User: How can a small protein grip a surface that mixes greasy patches, positively charged side chains and a strand's polar backbone? That is the problem at this site on bacterial isopentenyl-diphosphate Delta-isomerase.

Target: MKNTEEYLILVDEQDREVGTSEKQAAHEKALLHRAFSVFIMKGDEVLLQQRQSSKYHCGGLWTNTCCGHPRPNEETKAAAERRLHEELGFAQPLKDVGSFTYRAEFDNGLTEYEFDHVFFAEYDDQTISPNPDEVSAIEWLSVEKLKQRLKKAPEQFTPWLGLALSVLLKARGQK

Starting minibinder: GMSEKEEMIKAIEDAIANDEPDIVMFDALLYLVNHDIPYTIILSGPRKEAMKRFLRKAIELIKAN

In silico complex, binder last:
């Protein structure tokens, strides 16, 4: 029985809602849609996840704490908190620290075109319980070491991680 | 001495010339973000060549701002 698939919020370049689209169609038509990237930090360490190999795209790659899309009529912060819980088994209040727009064309003919909101929270010591259907591994890594790995082995990471990290570091006063 | 702008441009140019675009990608992104220079990354085709295309555009944006 086929049901409605995941729907996305379409936006203009100023993040104003202009419609909705089924996820596959948005990626086939390169439609700009709202998204979020979460960073949970413990001091100078970022909680990273390795995406499960079965994920829609970028399977097996390392990325920030979690990423996703708000659904129609869902506030972006609430969506970020919901996905954090669904992927890693905990949730805490998140702070919007900035945004970026990015566009990536993949070899399978799909295009990711996102207005991505970056969220941050300091880890509050809750138990982390990764969902094995979505997350294959987690790692705490200092920002300094993450920068080194991005330089040495960028192919191990999602294409948006460097962008999202740059937004986070600006918000935190990175030199 | 060279300014921060000139140093960033030279680092990008050197990385492209040496076929090592990945070593400067994050530094270039951080420069653009820290200086409020608007950009959109377009990644298509082979990853290394896509990085070089972005970095050449970054040079243009840095010079213009």
């Amino acid at each position: 029985m086929k049901n409605t698939e995941e729907y996305l919020i379409l936006v203009d370049e100023q993040d104003r809602e202009v419609g909705t689209s089924e996820k596959q169609a948005a990626h086939e038509k390169a439609l700009l849609h709202r998204a979020f990237s979460v960073f949970i930090m413990k001091g100078d360490e970022v909680l990273l996840q390795q995406r499960q190999s079965s994920k829609y795209h970028c399977g097996g790659l390392w990325t920030n704490t979690c990423c996703g899309h708000p659904r129609p009529n869902e506030e972006t912060k609430a969506a970020a908190e919901r996905r954090l819980h669904e992927e890693l088994g905990f949730a805490q209040p998140l702070k919007d620290v900035g945004s970026f727009t990015y566009r990536a064309e993949f070899d399978n003919g799909l295009t990711e075109y996102e207005f991505d909101h970056v969220f941050f929270a300091e880890y509050d010591d809750q138990t982390i319980s990764p969902n094995p259907d979505e997350v294959s591994a987690i790692e705490w890594l200092s920002v300094e070491k993450l920068k080194q790995r991005l330089k040495k082995a960028p192919e191990q990471f999602t294409p948006w991680l460097g962008l999202a990290l740059s937004v986070l570091l600006k918000a935190r006063g990175q030199k | 001495g060279m300014s921060e702008k000139e140093e960033m441009i030279k680092a990008i140019e050197d990385a492209i010339a040496n076929d090592e675009p990945d070593i400067v990608m994050f530094d270039a992104l951080l420069y653009l973000v820290n200086h409020d220079i608007p950009y959109t990354i377009i990644l298509s085709g082979p990853r290394k060549e896509a990085m070089k295309r972005f970095l050449r555009k970054a040079i243009e944006l840095i010079k213009a701002n």

Expert: The binder lays its second helix against target G162, L163 and S166, with acidic residues facing K151 and K170. The following loop pairs with the target strand at R103, and the third helix reaches P154. Every structure and binding effect here is computed rather than measured. Mutations are always in the binder, and residues numbered above 65 are always the target's.

User: Give a verdict on V33E+D36Q: tighter, looser, or the same binding?

Expert: Looser, by prediction. V33, on the second helix, rests against target S166 and K170, while loop residue D36 forms a salt bridge with K170. Losing either the nonpolar contact or the charge pair could hurt, but this candidate cannot be placed reliably. The start remains the running best.

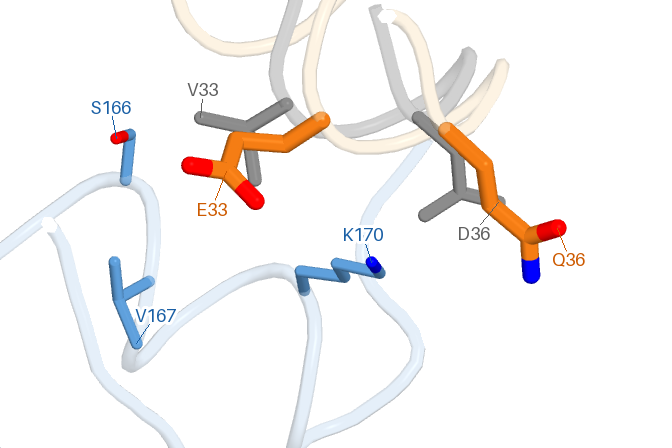
V33E+D36Q beside target S166, V167 and K170, with old side chains gray, new ones orange and target residues blue. In every panel, a dashed line is a polar contact in that particular model; the text follows the consensus of the predictions, so the two can differ.

User: Does Y39F bind more tightly than the running best?

Expert: Yes, it is predicted to, and it carries forward. Both rings touch target L163 from the binder's loop. Removing the hydroxyl probably suits that nonpolar neighbor.

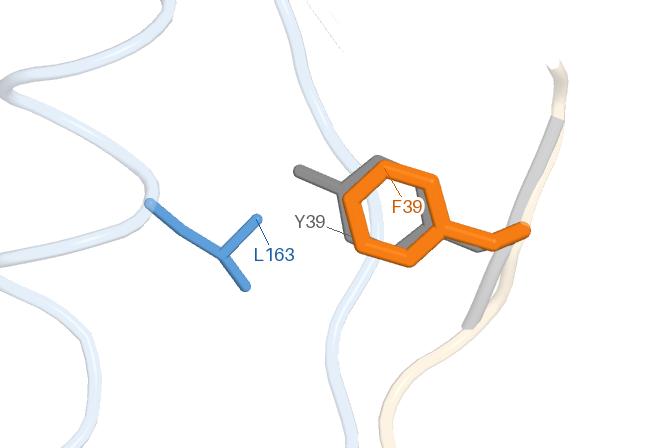
Y39F beside target L163.

User: My colleague thinks L30Q+V33I binds more poorly. Is that true?

Expert: No, computed binding is comparable, and neither mutation is kept. On the second helix, Q30 gives up leucine's contact with target K175 but hydrogen-bonds to the S166 backbone. I33 covers S166, V167 and K170, as valine does.

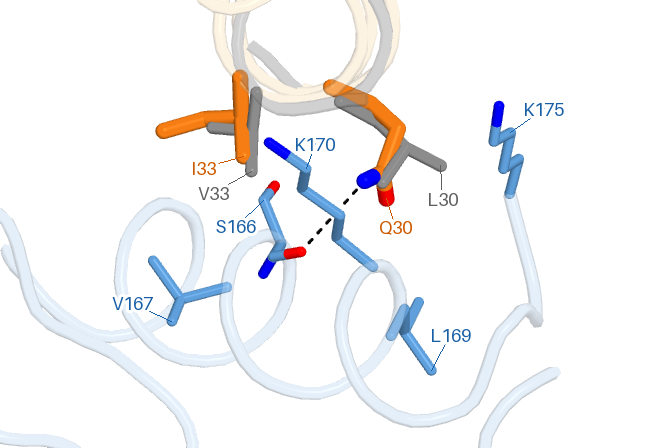
L30Q+V33I near target S166, V167, K170 and K175.

User: What is the verdict on D22L+F26S?

Expert: Far looser, as modelled, with no trustworthy bound arrangement. In the running best's second helix, D22 touches target P154, and F26 nestles among K147, G162, L165 and L169. Serine probably leaves that space unfilled, though D22L may share the blame.

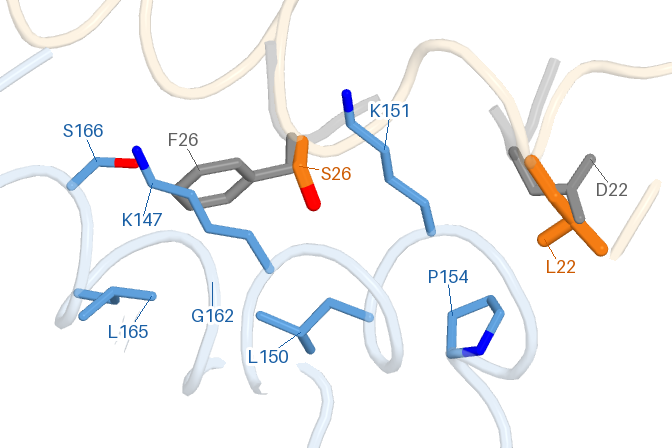
D22L+F26S near target K147, P154, G162 and L165.

User: Is R47K tighter than the running best?

Expert: No, predicted binding is weaker. R47, on the third helix, lies against target P154 and E155, which lysine only grazes. The charge is unchanged, so arginine's reach and flat guanidinium group seem to matter.

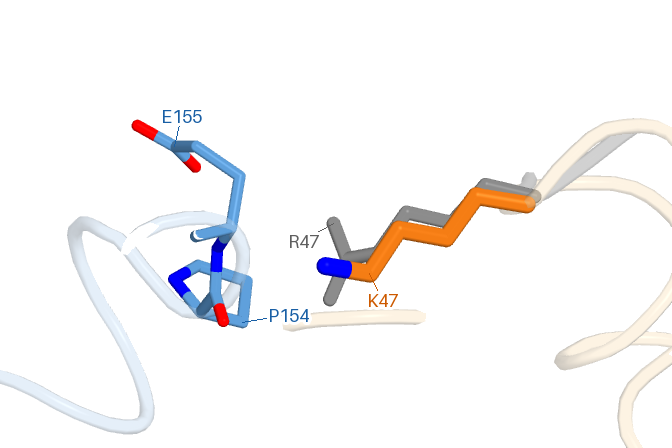
R47K beside target P154 and E155.

User: My colleague expects E4R+I42F to weaken binding. Do you agree?

Expert: No, it is computed to be about level. Position 4, on the first helix, has no lasting target contact. In the loop, F42 keeps isoleucine's contact with target R103 and adds E105, without evident benefit.

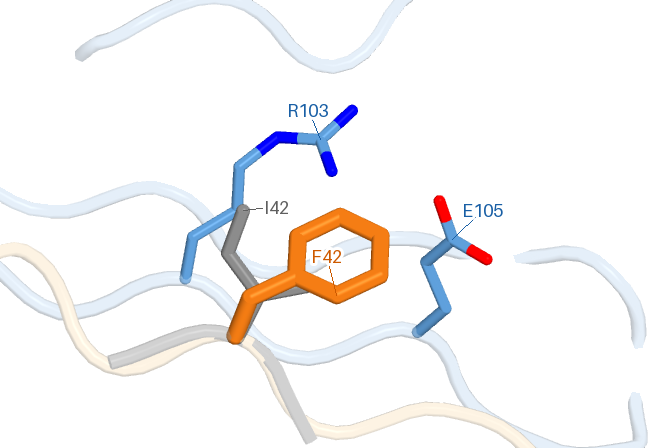
I42F beside target R103 and E105.

User: Tighter, looser or the same for E4D?

Expert: The same, by prediction. Neither acid engages the target steadily, so shortening the side chain plausibly matters little.

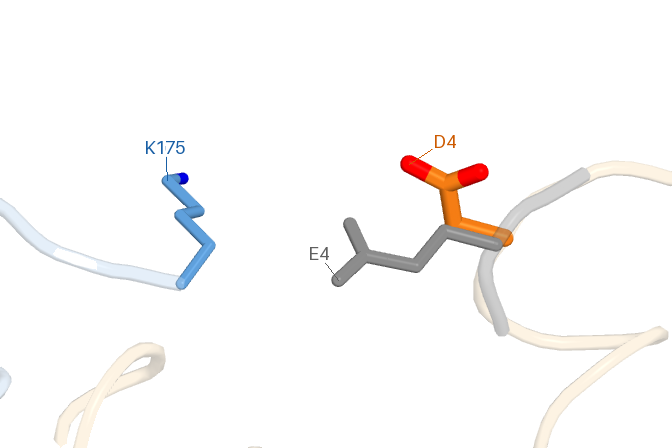
E4D with target K175.

User: Does D22W+N34D improve on the running best?

Expert: No, modelled binding weakens. W22 touches target K151 as well as P154, while position 34 stays at the fringe, near K170. Binder D27 loses its salt bridge to K151, and V33 leaves S166 and V167. The bulky ring may unsettle the helix, but neither mutation is isolated.

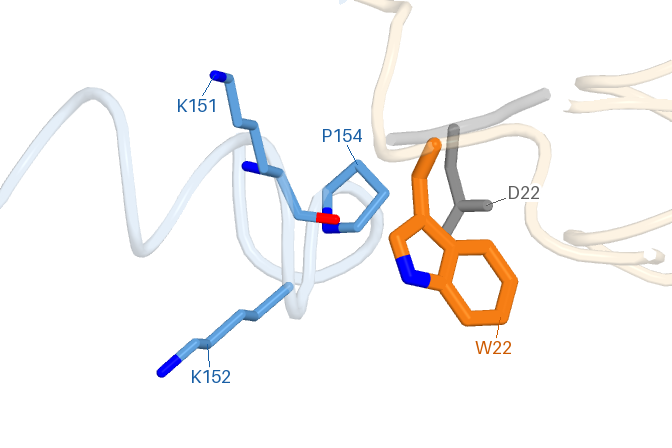
D22W near target K151, K152 and P154.

User: Is I23L+V33I a poorer binder, as my colleague suspects?

Expert: Yes, the prediction agrees. Either residue at helix position 23 only brushes target K151, and I33 retains valine's neighbors. The contacts do not explain this loss.

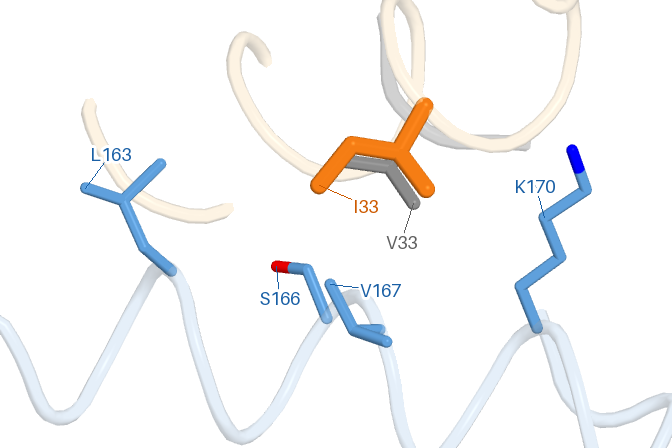
V33I near target S166, V167 and K170.

User: Your verdict on V33A?

Expert: Looser, as computed. Alanine still meets target S166 but no longer reaches V167 or K170, suggesting that valine's branches supply useful packing.

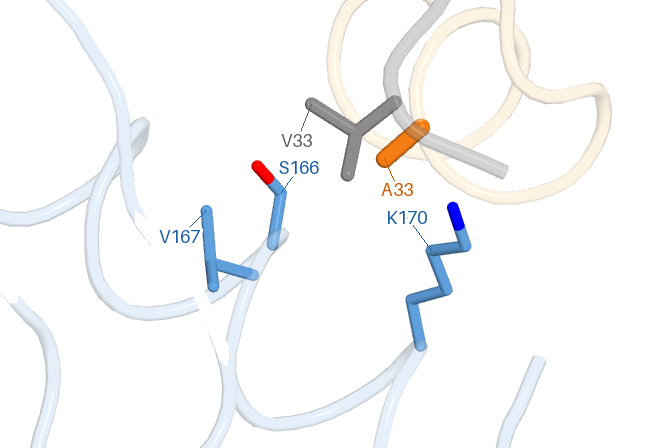
V33A beside target S166, V167 and K170.

User: Does D27Y+I41S hold the target more tightly?

Expert: No, weaker binding is expected. Tyrosine forfeits the second helix's salt bridge to target K151 and scarcely reaches K147. In the loop, S41 keeps the backbone hydrogen bond to R103 but loses isoleucine's contact with L163. Either mutation could contribute.

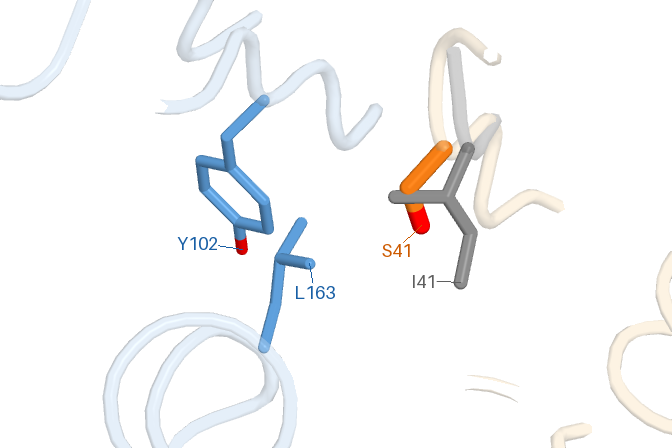
I41S near target Y102 and L163.

User: My colleague thinks E4I+L30A loses affinity. What is your opinion?

Expert: Predicted affinity is comparable, so the running best still carries only Y39F. Position 4 stays unengaged, and A30 gives up most of leucine's contact with target S166 and K175, which therefore looks dispensable.

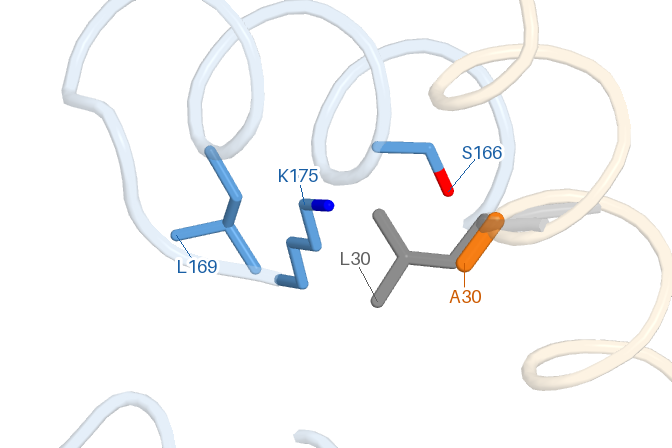
L30A near target S166, L169 and K175.

User: Is D22Q+T40H tighter, looser or the same?

Expert: Tighter, by prediction, and both mutations carry forward. Q22 touches target P154 as aspartate does, while H40 loses threonine's faint loop contact with T101. A neutral amide may suit the proline better than a charge, but the contacts offer no clear explanation.

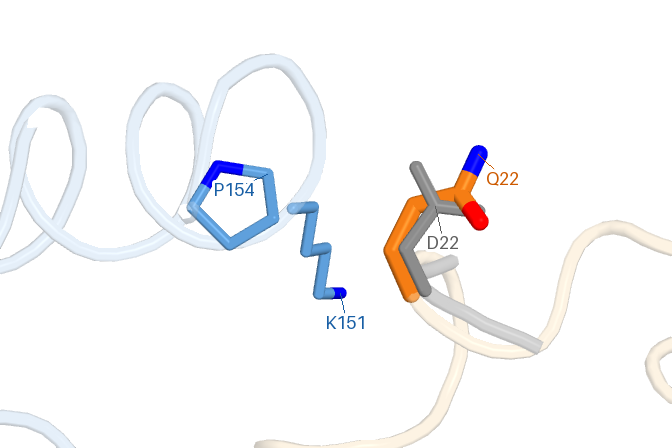
D22Q beside target K151 and P154.

User: Does I41A+I42D bind more tightly than that running best?

Expert: Yes, modelled binding strengthens, and both are kept. Where I42 only skims target R103, D42 forms a salt bridge. A41 retains the backbone bond to R103 and the contact with Y102, and also touches L163. Nearby, the hydrogen bond to the E105 backbone passes from binder L43 to S44. Charge pairing and a resettled loop may both help.

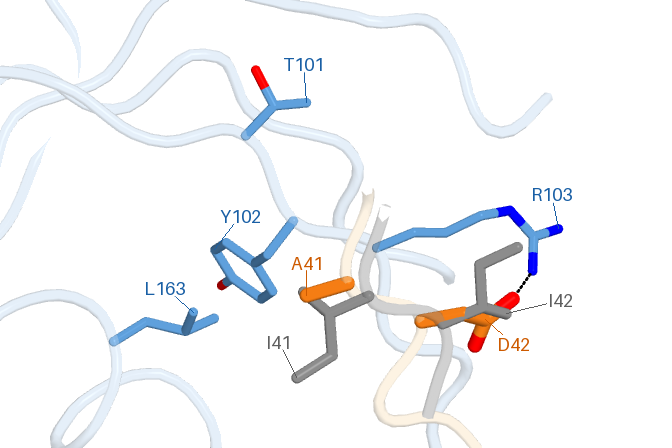
I41A+I42D near target Y102, R103 and L163.

User: Is my colleague correct that H40T weakens binding?

Expert: No, computed binding is similar, so H40 stays. Histidine grazes target E13, whereas threonine rests on T101, with contacts gained and lost elsewhere. This reversal hints that D22Q drives the earlier paired gain, although the loop now differs.

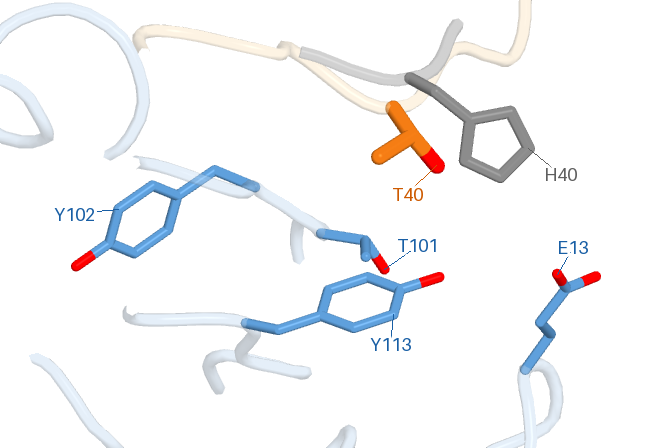
H40T near target E13, T101 and Y102.

User: Give a verdict on F26Y+G45S.

Expert: Far looser, by prediction. Y26 keeps target K147, G162 and L165 but loses S166 and L169. Loop residue S45 gains a backbone hydrogen bond to E105, which glycine hardly touches. The tyrosine hydroxyl may fit poorly in a largely nonpolar recess, or replacing glycine may strain the loop.

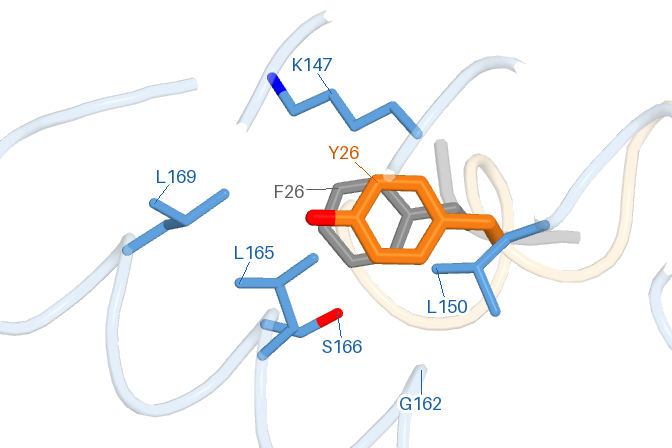
F26Y among target K147, G162, L165, S166 and L169.

User: Does F39L+R47Q bind more tightly than the running best?

Expert: No, predicted binding is far weaker, and the candidate's placement is uncertain. The mutations remove the ring beside target L163 and the arginine that touches P159 and hydrogen-bonds to the P154 and F157 backbones. The smaller replacements probably cannot reproduce those contacts, though their separate costs are unknown.

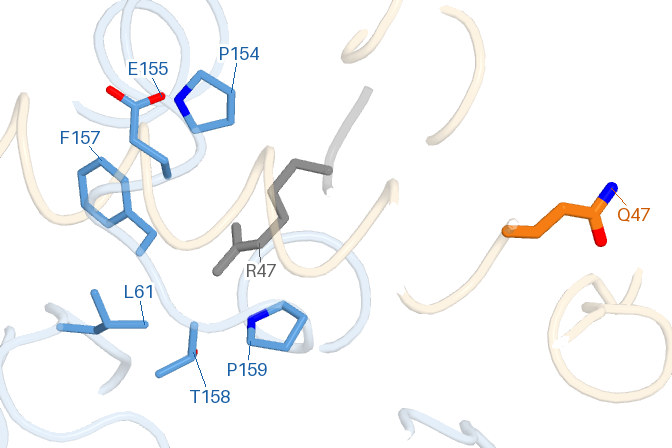
R47Q, laid onto the running best's pose, near target P154, F157 and P159.

User: Which candidate comes out best overall?

Expert: The one carrying D22Q+Y39F+T40H+I41A+I42D. It is predicted to bind far better than the start, with a confidently modelled interface.

Its sequence: GMSEKEEMIKAIEDAIANDEPQIVMFDALLYLVNHDIPFHADLSGPRKEAMKRFLRKAIELIKAN

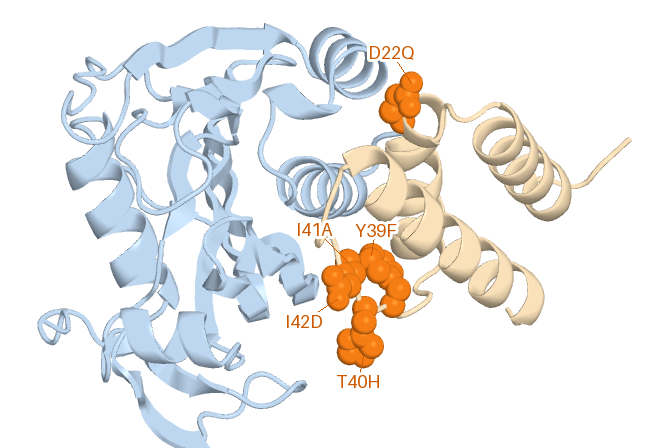
The whole final complex, with the target pale blue, the binder pale orange and side chains that differ from the start as orange spheres.

User: So what does this target want from a binder?

Expert: The predictions favor nonpolar packing bordered by charge pairs. That means phenylalanine at binder position 26 against target G162, L165 and L169, another at 39 against L163, and valine at 33 beside S166 and K170. Acids at binder positions 27, 36 and 42 meet target K151, K170 and R103, respectively. The predictions also favor arginine at 47, glutamine at 22, and a loop that pairs its backbone with R103, where alanine suffices at 41. Binder positions 4, 30 and 40 appear tolerant.

They disfavor alanine at 33 and lysine at 47. Less certainly, because the evidence comes from paired mutations, they argue against hydroxyl groups at 26, large hydrophobic residues at 22, and removing the acids at 27 or 36.